# Designing a minibinder for a YugN family protein

Target, a YugN family protein from Bacillaceae: MKIEGTNLEGKQLTLIDLDHVMEQLGFVRWAWDYKRATYDYKFEDHKSGHTFYLRVPAVCLKGEIQDEPNESVLELAEPYIGRHLHPHGFDYEFKFPSTILDNAKRKLDSLERQINHLVEA

Starting minibinder: MSLREQLEELLDQLNELFDRLRDPAKRKKYAKAYKLVRMGINKVWKVLERGFDKKSDEEKEELIEEVRELIRMAKEEINS

Every structure here is a computed prediction, and every outcome comes from scoring the modelled interface, not from measurement.

## Helix 1 and the target's strands and loop

What follows from L11→Q + D12→S in the binder's first helix, where L11 grazes target W30 and D12 rests on target H86? The design ranks better than the start and becomes the template, the best design so far, on which further steps build. Q11 packs against target F90, while S12 hydrogen-bonds to target H84 and the backbone of P87, H88 and G89. A small hydroxyl probably fits this loop well, though either replacement could be responsible.

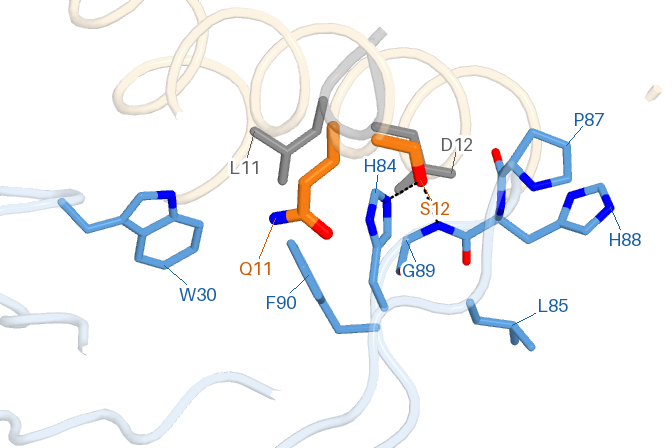
L11→Q + D12→S near target W30, H84, P87 and F90, with old side chains gray, new ones orange and target residues blue. These views use one predicted model apiece and draw its polar contacts as dashes; the text goes by what most predictions agree on, which may be fewer bonds.

Binder E16 contacts target H84 and H86, while D19 forms a salt bridge with target K42 and a hydrogen bond with Y53. How does E16→K + D19→K fare? It ranks far worse, and no reliable binding arrangement emerges. Repulsion between the new K19 and target K42 is one plausible cause.

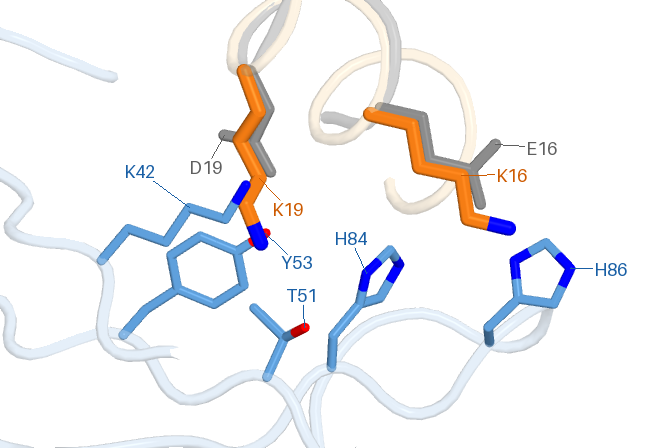
E16→K + D19→K laid onto the template's pose, near target K42, Y53, H84 and H86.

What about D19→E + R22→M, when both old residues touch target K42 and R22 pairs with target D40? This also ranks far worse, with the binder's placement uncertain. Methionine cannot form the salt bridge, and the longer glutamate may misplace its charge.

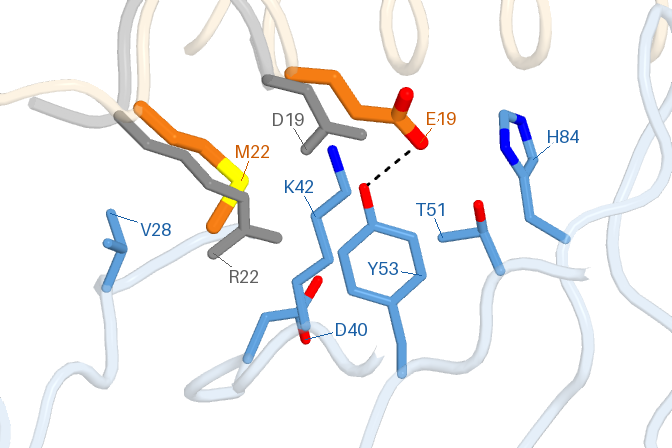
D19→E + R22→M beside target D40, K42 and Y53.

## The target's aromatic surface

Binder N15 hydrogen-bonds to target W30 and Y53; in helix 3, W45 lies across target W30 through D33 and, like R50, touches target R36. What does N15→F + W45→N + R50→Y do? The variant ranks far worse and cannot be positioned with confidence. Losing the broad tryptophan surface is a likely cost, but the three effects are entangled.

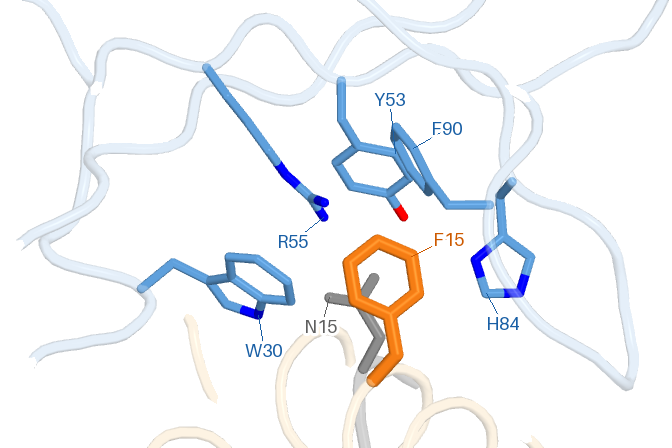
N15→F among target W30, Y53, H84 and F90.

Where does E9→Y + N15→T land, given that E9 only brushes target P87 and N15 bonds to target W30 and Y53? It ranks better, and both replacements enter the template. Y9 settles against target P87, and T15 against Y53, H84 and F90. Aromatic rings pack well on proline, and compact threonine may suit the space between the target's rings.

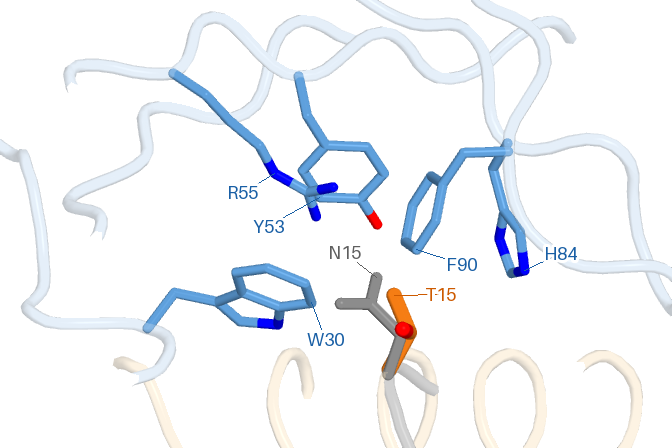
N15→T among target W30, Y53, H84 and F90.

Binder D19 still engages target K42 and Y53, while K46 skims target D33. What comes of D19→Q + K46→N? A far worse rank results, without a dependable pose. All three variants that replace D19 share this fate, suggesting that both its charge and its length matter, although it never changes alone.

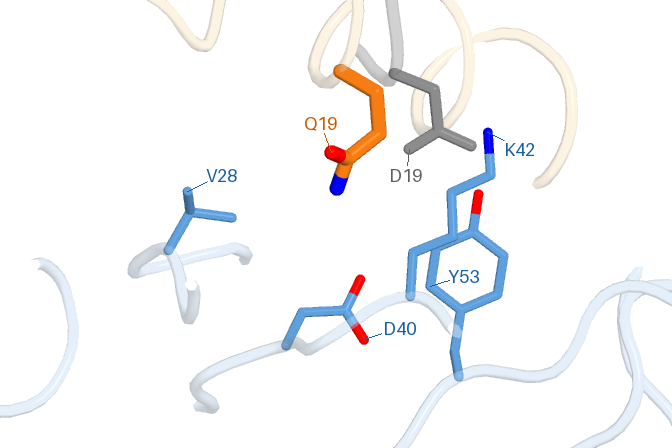
D19→Q near target D40, K42 and Y53.

How does T15→N + E16→I compare, with T15 lying against target Y53, H84 and F90, and E16 hydrogen-bonded to target H86? It ranks worse. N15 recovers its earlier hydrogen bonds, but I16 only packs against the histidines, and binder D19 loses its salt bridge to target K42. The losses may outweigh the recovered bonds.

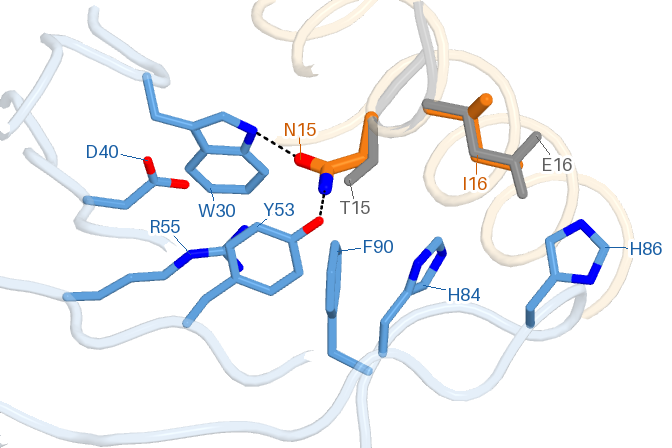
T15→N + E16→I beside target W30, Y53, H84 and H86.

In helix 3, binder I41 rests on target W30 and A31. What is the effect of I41→V? This single replacement ranks better and joins the template. Valine keeps both contacts, while binder R38 gains packing with target W32 and binder E16 loses it with target H84. The smaller side chain may let the helix sit more comfortably.

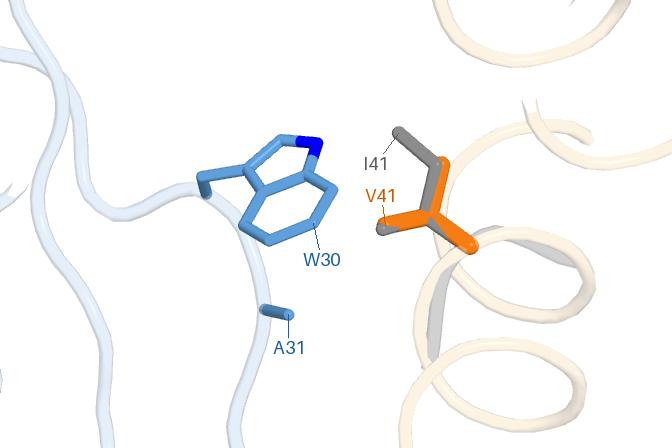
I41→V against target W30 and A31.

## Polar side chains across the interface

What happens with E16→Q + R27→A, where E16 bonds to target H86 and R27, in helix 2, hardly reaches target V28? The pair ranks far worse. Q16 keeps the bond and A27 makes no lasting contact. Binder R22 and R38 lose packing with target K42 and W32, respectively, but the contacts do not clearly explain so large a drop.

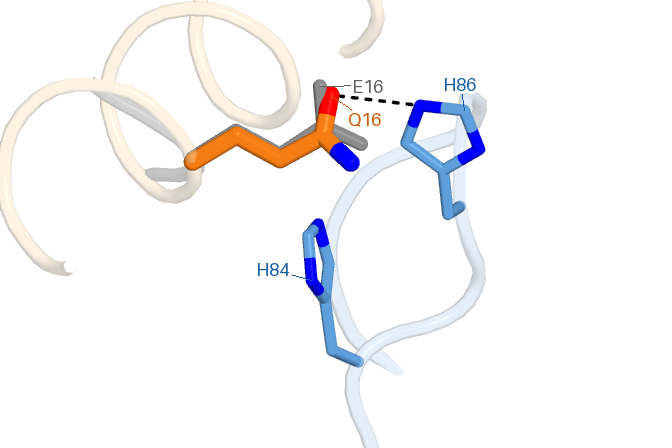
E16→Q beside target H84 and H86.

Binder T15 sits among target Y53, H84 and F90, and binder R50 lies against the similarly charged target R36. How does T15→V + R50→N turn out? It ranks far worse than the template. V15 touches the same rings, while N50 scarcely reaches R36. The missing threonine hydroxyl, the reduced packing at position 50, or both could be responsible.

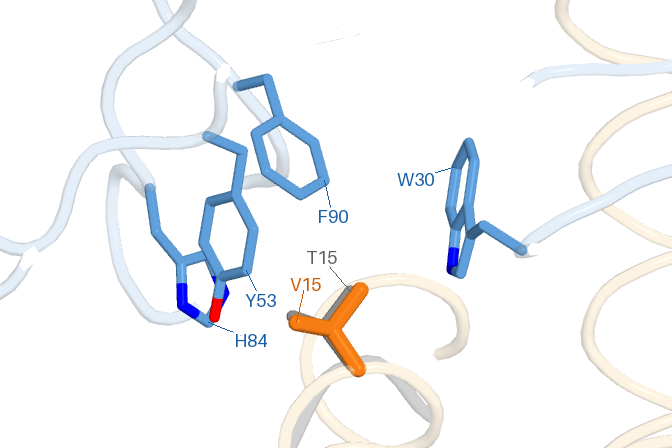
T15→V among target Y53, H84 and F90.

Binder E8 touches target H88 and shares a backbone hydrogen bond with G89, while binder N42 bonds to the backbone of target W32. What does E8→V + N42→F bring? The rank is far worse. V8 still touches H88 and F42 meets target W32 and D33, but both hydrogen bonds vanish, as does the packing of binder S12 on target H84. Nonpolar contact apparently cannot compensate.

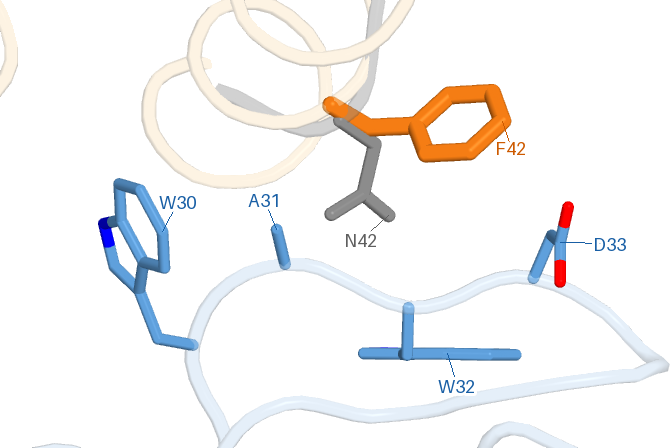
N42→F near target W32 and D33.

## Around target W30, H88 and R36

Binder F18 lies on target V28 and W30. How does F18→H rank? Far worse, although histidine touches the same two residues. As the only replacement, it suggests that this hydrophobic patch prefers the larger, nonpolar ring.

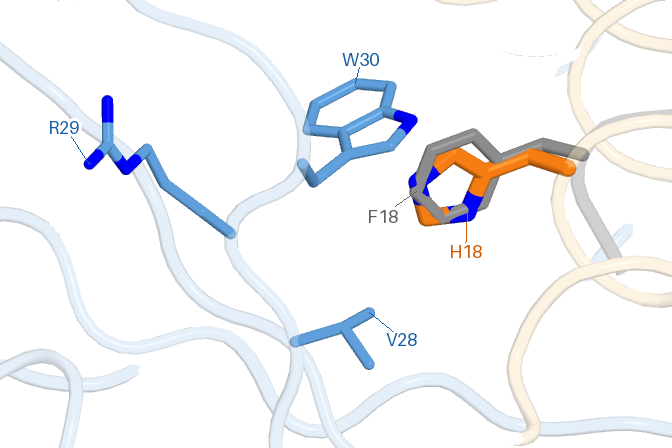
F18→H against target V28 and W30.

What results from E8→V + R50→W, with E8 at target H88 and G89, and R50 at target R36? The rank is essentially unchanged, and the template stays. V8 again lacks the backbone bond, while W50 packs against R36 without repulsion. A loss and a gain may cancel, or V8 may be nearly harmless, which would implicate N42→F in the earlier drop.

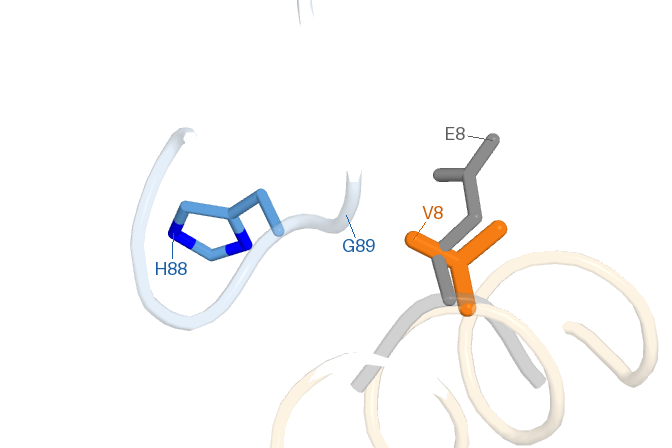
E8→V beside target H88 and G89.

And E8→N + M39→K + R50→F, which alters those same contacts along with M39, a residue with no steady target partner? This step ranks better, and all three replacements carry forward. N8 keeps the H88 contact and G89 bond, F50 lies against target R36, and K39 remains unengaged. Binder K46 gains a salt bridge to target D33. Facing arginine with a ring instead of another positive charge plausibly helps, though its share is not isolated.

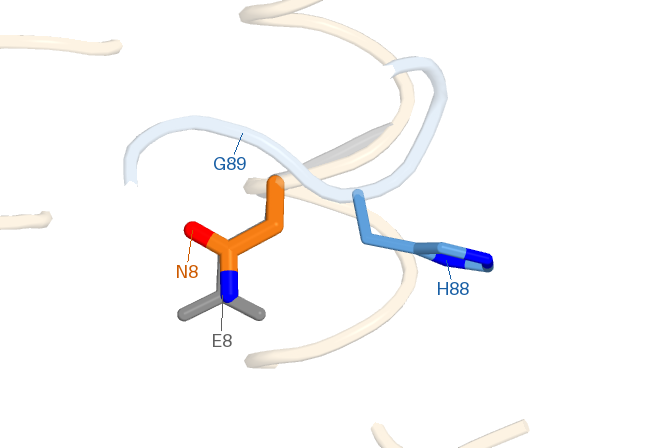
E8→N beside target H88 and G89.

Binder E16 bonds to target H86, and F18 covers target V28 and W30. Where does E16→I + F18→H leave the design? It ranks worse. I16 packs against target H84 and H86 without the hydrogen bond, and H18 keeps only W30. Minor contact gains elsewhere seem insufficient, consistent with the result for F18→H alone.

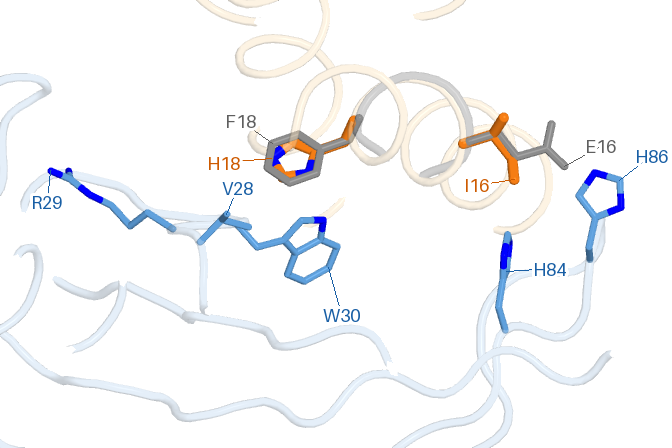
E16→I + F18→H near target V28, W30, H84 and H86.

Binder L21 has no persistent target contact, while R38 touches target W32 and bonds to the backbone of target R29 and W30. What does L21→F + R38→Q yield? The design ranks better and becomes the template. Q38 keeps only the W30 bond, and F21 stays off the target. Binder R22 gains packing with target V28 and Y53, and binder N42 with target W32, so the benefit may come indirectly from how the helices settle.

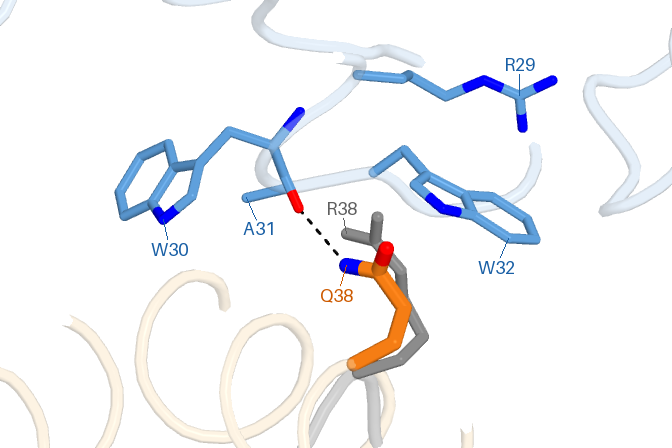
R38→Q beside target R29, W30 and W32.

## The whole interface

This template is the best design overall, ranking far better than the start, with a confidently predicted interface: MSLREQLNYLQSQLTELFDRFRDPAKRKKYAKAYKLVQKGVNKVWKVLEFGFDKKSDEEKEELIEEVRELIRMAKEEINS

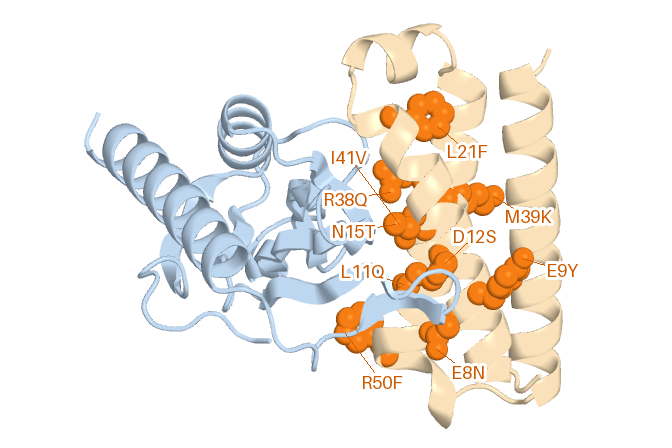
The final complex, with the target pale blue, the binder pale orange and side chains that differ from the start as orange spheres.

On binder helix 1, the predictions favor a small hydrogen-bonding S12 at the target's P87 loop, accompanied by N8, Y9 and Q11. They favor compact T15 among the target's rings and nonpolar F18 on target V28 and W30. Charged E16, D19 and R22 pair with target H86, K42 and D40, respectively.

On helix 3, they favor small hydrophobic V41 and broad W45 over the target's W30 strand, with the amides of Q38 and N42 bonding to its backbone. K46 complements target D33, and aromatic F50 faces target R36.

The same predictions argue against histidine at binder position 18 and, less directly because the replacements come in groups, against altering D19, removing the charge of E16 or R22, shrinking W45, or making T15 or N42 nonpolar.